The target is ATP phosphoribosyltransferase from Blumeria graminis f. sp. tritici.

Target sequence: MPKLIYLAAQRFVLCQYNMERAILDSALKITPGKRAPTINALEEEGWVAVSAMVEKKEIATIMDQLAKVGATDILILNIVNSRGI

Starting minibinder: SGGPSIAEILIRAAEAIVRGGPPFGPEVVRLMEQVNASNDAREQLRLMLRALEIHRDRASPKNRARFQAHVDEAERELQ

The two are predicted to dock like this:
């Protein structure tokens, strides 16, 4: 779905992190995203991976807030678009 | 035209890493930081390939084939 990243490349990045399902609500308040975040079960019982689009200017704040509420393995994807953007 | 672009391969790989596999872990996170810092699409793909390989190796058997497919796609493009 090429539309996933097209608009995001300009002002947004993909923020992904791991989180215990039991405390997920706290993290979703921090990364509500431009669209609803994607939540996927991990192989580790009781854990999920979250993927949300966040504004580039908010990255540092969001990462600090996510770490404080127990998110782990927080990563940011700012994929360079060599074609079509 | 023929085949997916490097950007399309990178996007699909990133989406694959979050679906059903193991927790990301510190090495994958560090590699993704390097992908994010790079301005060269082929360098980004080499870094993503390394992340995919680590993630594949940590995945349970049922998920390895899916990650292997993304590894193979990245390798073909980098050749």
């Amino acid at each position: 779905m090429p539309k996933l990243i097209y608009l995001a490349a300009q002002r947004f990045v993909l923020c992904q992190y791991n989180m215990e399902r039991a405390i997920l609500d706290s993290a979703l308040k921090i990364t509500p995203g431009k669209r609803a975040p994607t939540i996927n079960a991990l192989e580790e019982e009781g854990w999920v991976a979250v993927s949300a689009m966040v504004e580039k200017k908010e990255i540092a704040t969001i990462m600090d807030q996510l770490a404080k509420v127990g998110a782990t393995d927080i990563l940011i994807l700012n994929i360079v678009n060599s074609r079509g953007i | 035209s023929g085949g997916p672009s490097i950007a399309e391969i990178l996007i699909r790989a990133a989406e694959a890493i979050v679906r059903g596999g193991p927790p990301f872990g510190p090495e994958v996170v560090r590699l993704m930081e390097q992908v994010n810092a790079s301005n060269d699409a082929r360098e980004q793909l080499r870094l993503m390939l390394r992340a995919l390989e680590i993630h594949r190796d940590r995945a349970s058997p049922k998920n390895r084939a899916r990650f292997q497919a993304h590894v193979d796609e990245a390798e073909r493009e980098l050749q």

Every structure here is computed, and every statement about binding rests on a prediction of the interface rather than a measurement.

## Mutant 1: V29I/M32Y

This pair is predicted to strengthen binding greatly. Both swaps lie in the binder's second helix. Ile29 keeps valine's contact with target Asp73 and also reaches Leu75. Tyr32 rests on target Leu75 and Leu77, as methionine did, but adds a hydrogen bond to Gln16. A ring tipped with a hydroxyl plausibly suits this hydrophobic patch with its polar neighbor, though either swap could drive the gain. The mutant becomes the incumbent, the design to beat.

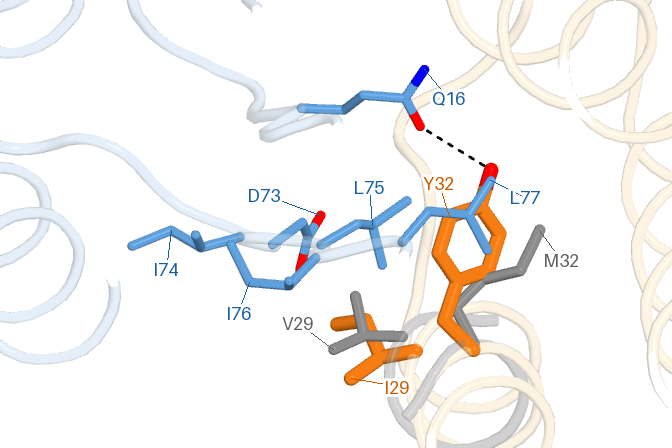
M32Y and V29I near target Gln16, Asp73, Leu75 and Leu77, with old side chains gray, new ones orange and target residues blue. Each close-up shows one of several predicted models, with close polar atoms joined by dashes; some don't hold up in repeat predictions, and the text doesn't count them.

## Mutant 2: G20Y/Q44N

Predicted affinity is far lower, and the binder cannot be placed reliably. In the incumbent, Gly20 ends the first helix, just brushing target Asn40, Ala41 and Glu43, where tyrosine may not fit. Binder Gln44, in the third helix, hydrogen-bonds to the backbone of target Asn78 and Val80. Asparagine has the same amide on a shorter arm and may fall short.

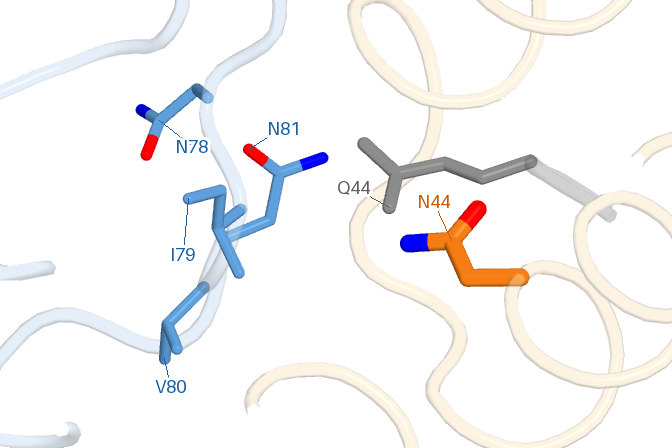
Q44N beside target Asn78, Ile79, Val80 and Asn81.

## Mutant 3: L10R/P22N

Computed binding goes down sharply, again without a trustworthy model of the complex. Leu10, in the binder's first helix, lies against target Ile79, and arginine would bring a charge to that hydrophobic contact. Binder Pro22 only grazes target Leu42 and Glu43 from a loop. The two effects cannot be separated.

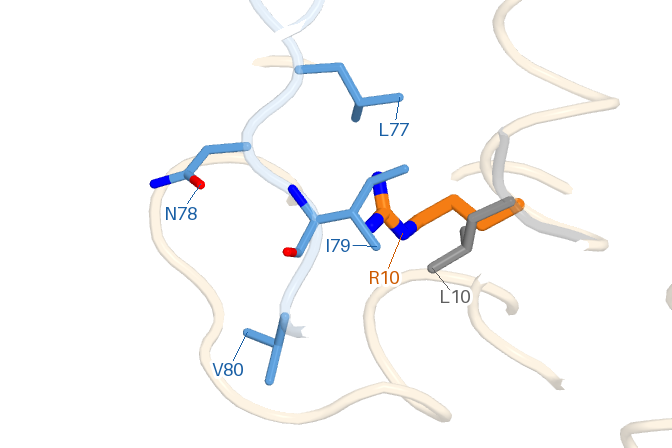
L10R, laid onto the earlier design's pose, near target Leu77, Asn78, Ile79 and Val80.

## Mutant 4: I11M/V18A

These first-helix swaps are predicted to be helpful, and both are carried forward. Binder Met11 touches target Ile79 just as isoleucine did. Ala18 gives up valine's packing against target Gln16, Ala49 and Ser51, but retains the hydrogen bond from its backbone to Asn40. The contacts do not explain the gain, a reminder that more contact need not mean a better design.

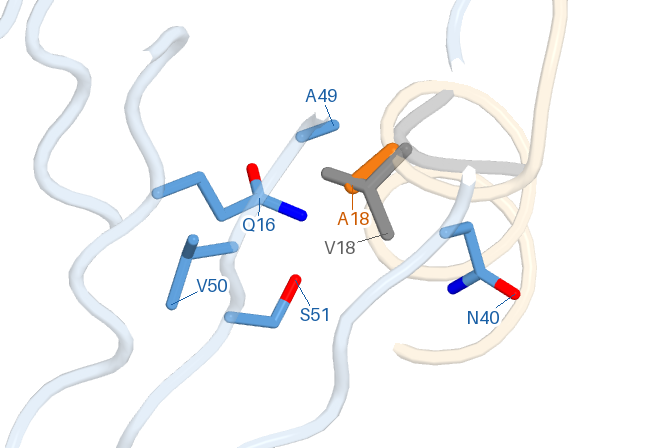
V18A facing target Gln16, Asn40, Ala49, Val50 and Ser51.

## Mutant 5: G25L/Y32L

Predicted binding is much weaker, and no dependable binding position emerges. The backbone of binder Gly25 hydrogen-bonds to target Asp73, and a leucine there could crowd the loop or change its shape. At binder position 32, leucine remains hydrophobic but cannot make tyrosine's hydrogen bond to target Gln16. Either change could be responsible.

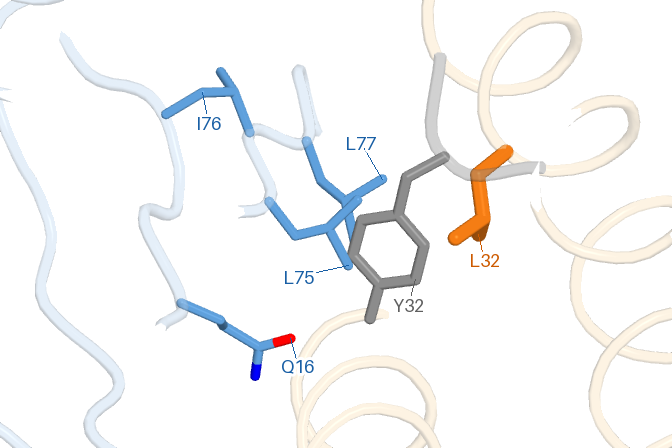
Y32L beside target Gln16, Leu75, Ile76 and Leu77.

## Mutant 6: E15L/F24V

The combination is predicted to be very harmful. Binder position 15, in the first helix, meets the target only faintly with either side chain. Phe24, by contrast, reaches from its loop to target Gln16, Tyr17, Asn18, Ala49, Asp73 and Leu75, and its backbone hydrogen-bonds to Asn18. Valine keeps only Leu75, and binder Gly25 and Ile29 lose their hold on target Asp73. The likeliest reading is that the large ring anchors this whole region.

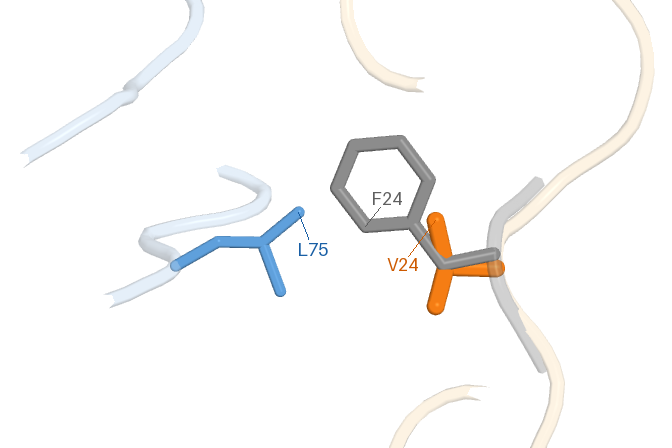
F24V next to target Leu75, with the old binder laid onto the new pose.

## Mutant 7: E8D/P22M

Computed binding drops a long way. Neither glutamate nor aspartate at binder position 8 contacts the target consistently, and Met22 loses proline's light touch on target Leu42 and Glu43. Elsewhere, binder Ala18 loses its bond to target Asn40, Phe24 leaves Ala49, and Val28 leaves Leu75. Aspartate favors helices less than glutamate does, so an indirect effect on the first helix is possible.

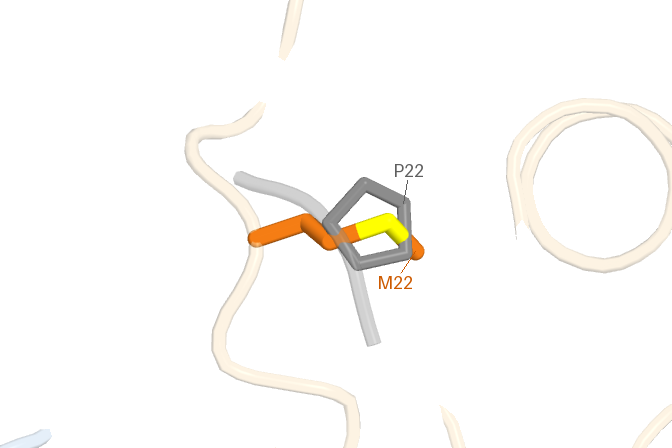
P22M, with the old binder laid onto the new pose and no target residue close enough to be drawn.

## Mutant 8: S5F/P22M

Here too, predicted affinity is much lower. Binder position 5, in the opening loop, has no lasting target contact before or after, and Met22 merely skims target Leu42. Binder Met11 gains target Leu14 and Glu15 gains Lys3, while the backbone bonds from binder Ala18 to target Asn40 and from Ser60 to Glu43 disappear. These shifts give no clear cause for so large a drop.

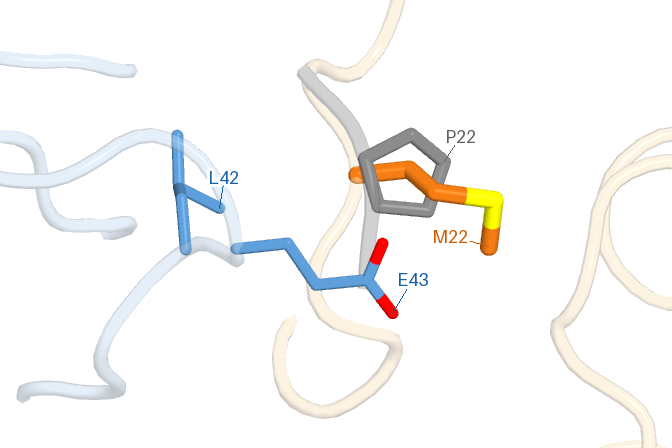
P22M near target Leu42 and Glu43.

## Mutant 9: S5F/F67L

This pairing is predicted to be harmless, with binding essentially unchanged. Binder Phe5 now leans on target Arg83, while position 67, in the fourth helix, makes no regular target contact as either residue. Binder Met11 picks up target Leu14 and Pro23 picks up Glu44, to no net benefit. The incumbent stays, and neither swap is kept from this mutant.

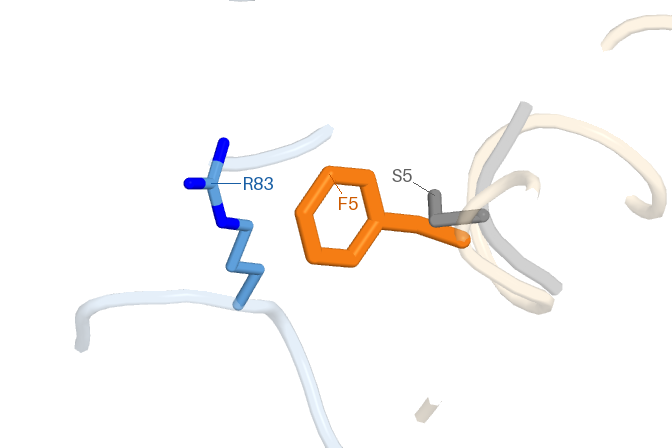
S5F beside target Arg83.

## Mutant 10: G21N/F24L

The swaps are predicted to weaken binding severely, leaving the binder's placement uncertain. In the incumbent, Gly21 makes a backbone-to-backbone hydrogen bond with target Glu43, which may depend on glycine's unusual freedom to bend. Leucine at binder position 24 is larger than the valine tried earlier but still lacks a broad, flat ring. The result fits a need for phenylalanine without isolating it.

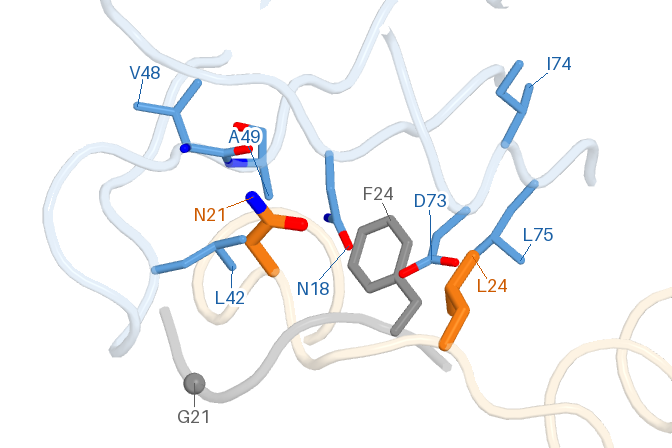
F24L and G21N, laid onto the earlier design's pose, near target Asn18, Leu42, Ala49, Asp73 and Leu75.

## Mutant 11: P22M/F67L

Predicted binding is stronger, and this mutant becomes the incumbent. Binder Met22 only brushes target Asn18 and Leu42, and Leu67 has no stable target contact. The gains lie elsewhere: binder Met11 packs against target Leu4 and Leu14, and Pro23 against Leu42.

The backbone bonds from binder Ala18 and Ser60 vanish just as in mutant 8, so their loss alone cannot explain that drop. Both swaps have already appeared in mutants that brought no gain. Their effect seems to depend on their partner, perhaps through small shifts in how the binder sits.

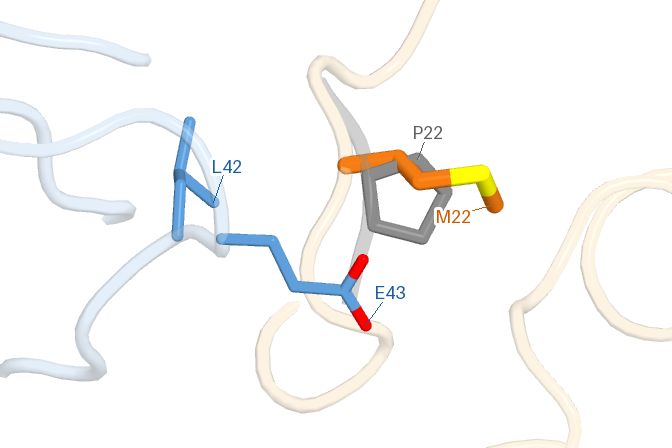
P22M alongside target Leu42 and Glu43.

## Mutant 12: L10S/R19K

Computed binding goes down steeply, although both first-helix positions keep their partners. Binder Ser10 still touches target Ile79, and Lys19 meets Asn40 as arginine did. However, binder Glu8 leaves target Leu4, and Met11 leaves Lys3 and Leu4. Serine offers far less hydrophobic surface than leucine, which may loosen this end of the helix.

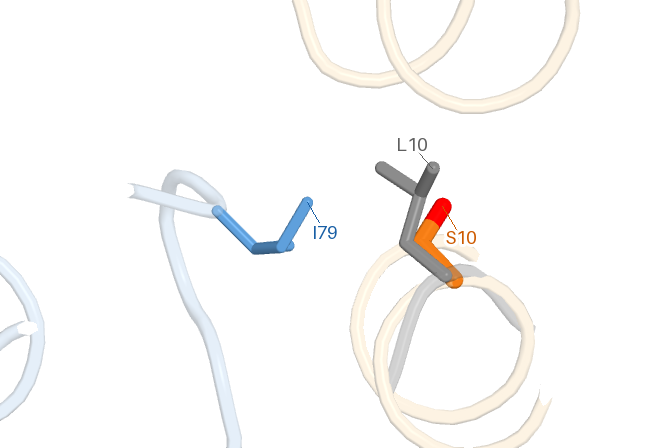
L10S next to target Ile79.

## Mutant 13: L10R/N36T

Predicted affinity is far below the incumbent's. Binder Arg10 abandons target Ile79 and only skirts Asn78 and Val80, while Glu8 and Met11 again slip off target Leu4. In the binder's second helix, Asn36 hydrogen-bonds to the backbone of both target Ile76 and Asn78, whereas threonine reaches only Ile76. Every polar replacement for Leu10 has fared badly, though always alongside another swap.

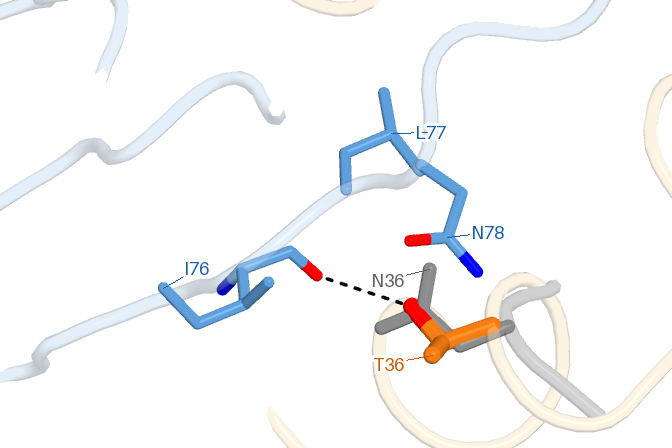
N36T beside target Ile76, Leu77 and Asn78.

## Mutant 14: A7K/Y32M

These swaps are predicted to be highly harmful, and the complex cannot be modelled with confidence. Binder Ala7, in the first helix, sits just within reach of target Leu4, Ile79 and Val80, hydrophobic company for a long, charged lysine. Methionine at binder position 32 restores the starting residue, which did not hydrogen-bond to target Gln16.

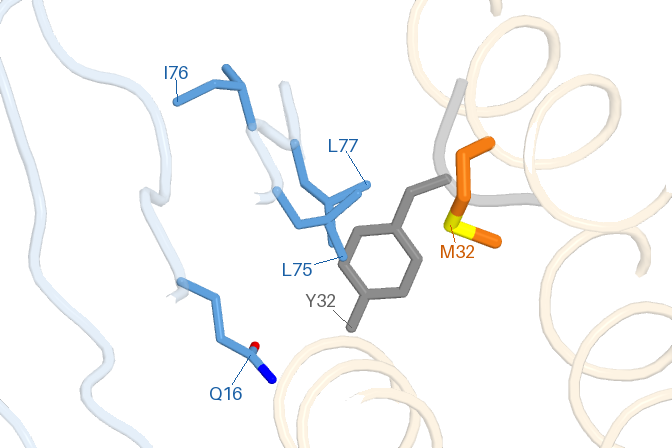
Y32M near target Gln16, Leu75, Ile76 and Leu77.

## Mutant 15: E8D/Y32F

Two conservative swaps leave predicted binding much weaker. Binder Phe32 still covers target Leu75 and Leu77 but, lacking the hydroxyl, loses the bond to Gln16. Binder Asp8 trades packing on target Leu4 for a salt bridge with Arg83, and Met11 comes away from target Lys3, Leu4 and Leu7. The hydroxyl may matter, but E8D also featured in an earlier large drop, so the cause remains open.

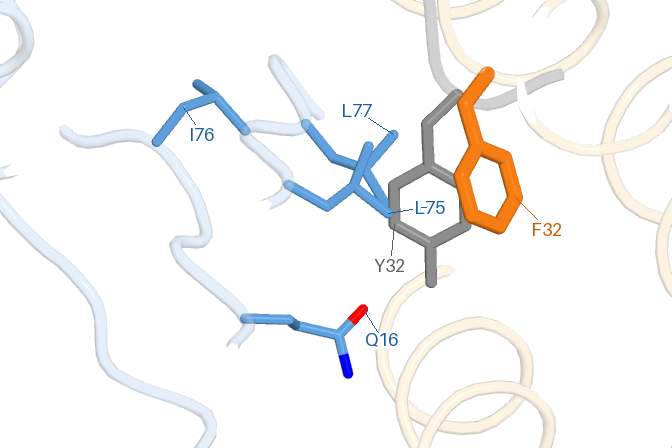
Y32F facing target Gln16, Leu75, Ile76 and Leu77.

## Mutant 16: R19W/Y32Q

This mutant is predicted to weaken binding substantially. Binder Trp19 keeps arginine's contact with target Asn40. Binder Gln32 could in principle form a hydrogen bond, yet makes none to target Gln16 and loses Leu77, retaining only Leu75. Binder Glu8 and Met11 also shed contacts with the target's N-terminal helix. Polarity alone seems a poor substitute for tyrosine's ring and reach.

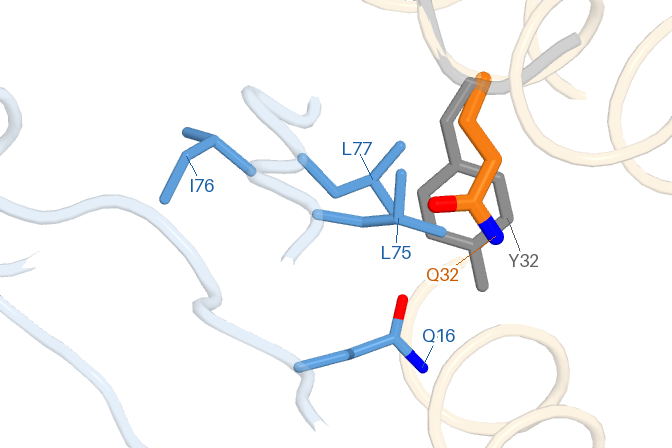
Y32Q beside target Gln16, Leu75, Ile76 and Leu77.

## Mutant 17: A18L/N39Q

Computed binding goes down, though less drastically. Binder Ala18 sits lightly over the target's strands, whereas leucine presses on Thr38, Ala49, Val50 and Ser51. Binder position 39, in a loop, just grazes target Val80 either way. Together with the gain when valine gave way to alanine, this suggests that position 18 is best kept small. The incumbent stands.

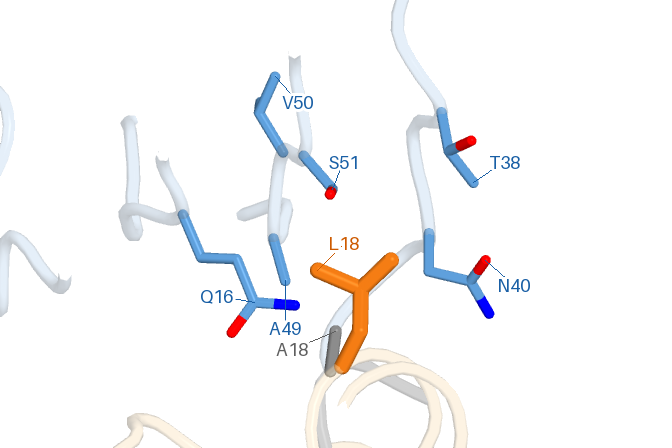
A18L among target Gln16, Thr38, Asn40, Ala49, Val50 and Ser51.

## The resulting design

The best design is mutant 11, which carries I11M/V18A/P22M/V29I/M32Y/F67L. Its interface is modelled with confidence, and its predicted affinity is far higher than that of the starting minibinder.

Final sequence: SGGPSIAEILMRAAEAIARGGMPFGPEVIRLYEQVNASNDAREQLRLMLRALEIHRDRASPKNRARLQAHVDEAERELQ

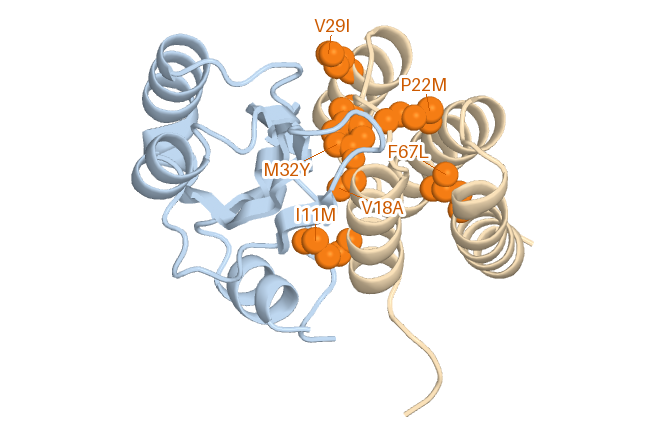
The whole final complex, with the target pale blue, the binder pale orange and side chains that differ from the start as orange spheres.

## What the target wants

The predictions favor aromatic residues on the target's strands: binder Phe24 spread between target Gln16, Asn18, Ala49 and Leu75, and Tyr32 covering Leu75 and Leu77 while hydrogen-bonding to Gln16. Hydrophobic side chains support them, with binder Ile29 on target Leu75, Leu10 on Ile79, and Met11 bridging Ile79, Leu14 and the N-terminal helix.

Around these, the models favor amides of the right length at binder Asn36 and Gln44, which bond to the target backbone between Ile76 and Val80. They also favor keeping Gly21 and Gly25, whose backbones meet target Glu43 and Asp73, and the polar Ser60 and Asn63, which bond to Glu43.

The predictions argue against replacing either aromatic anchor, putting polar residues at binder position 10, shortening Glu8, or adding bulk at positions 7, 18, 20, 21 and 25. Because every swap came with a partner, these preferences are inferences, best supported where several different mutants agree.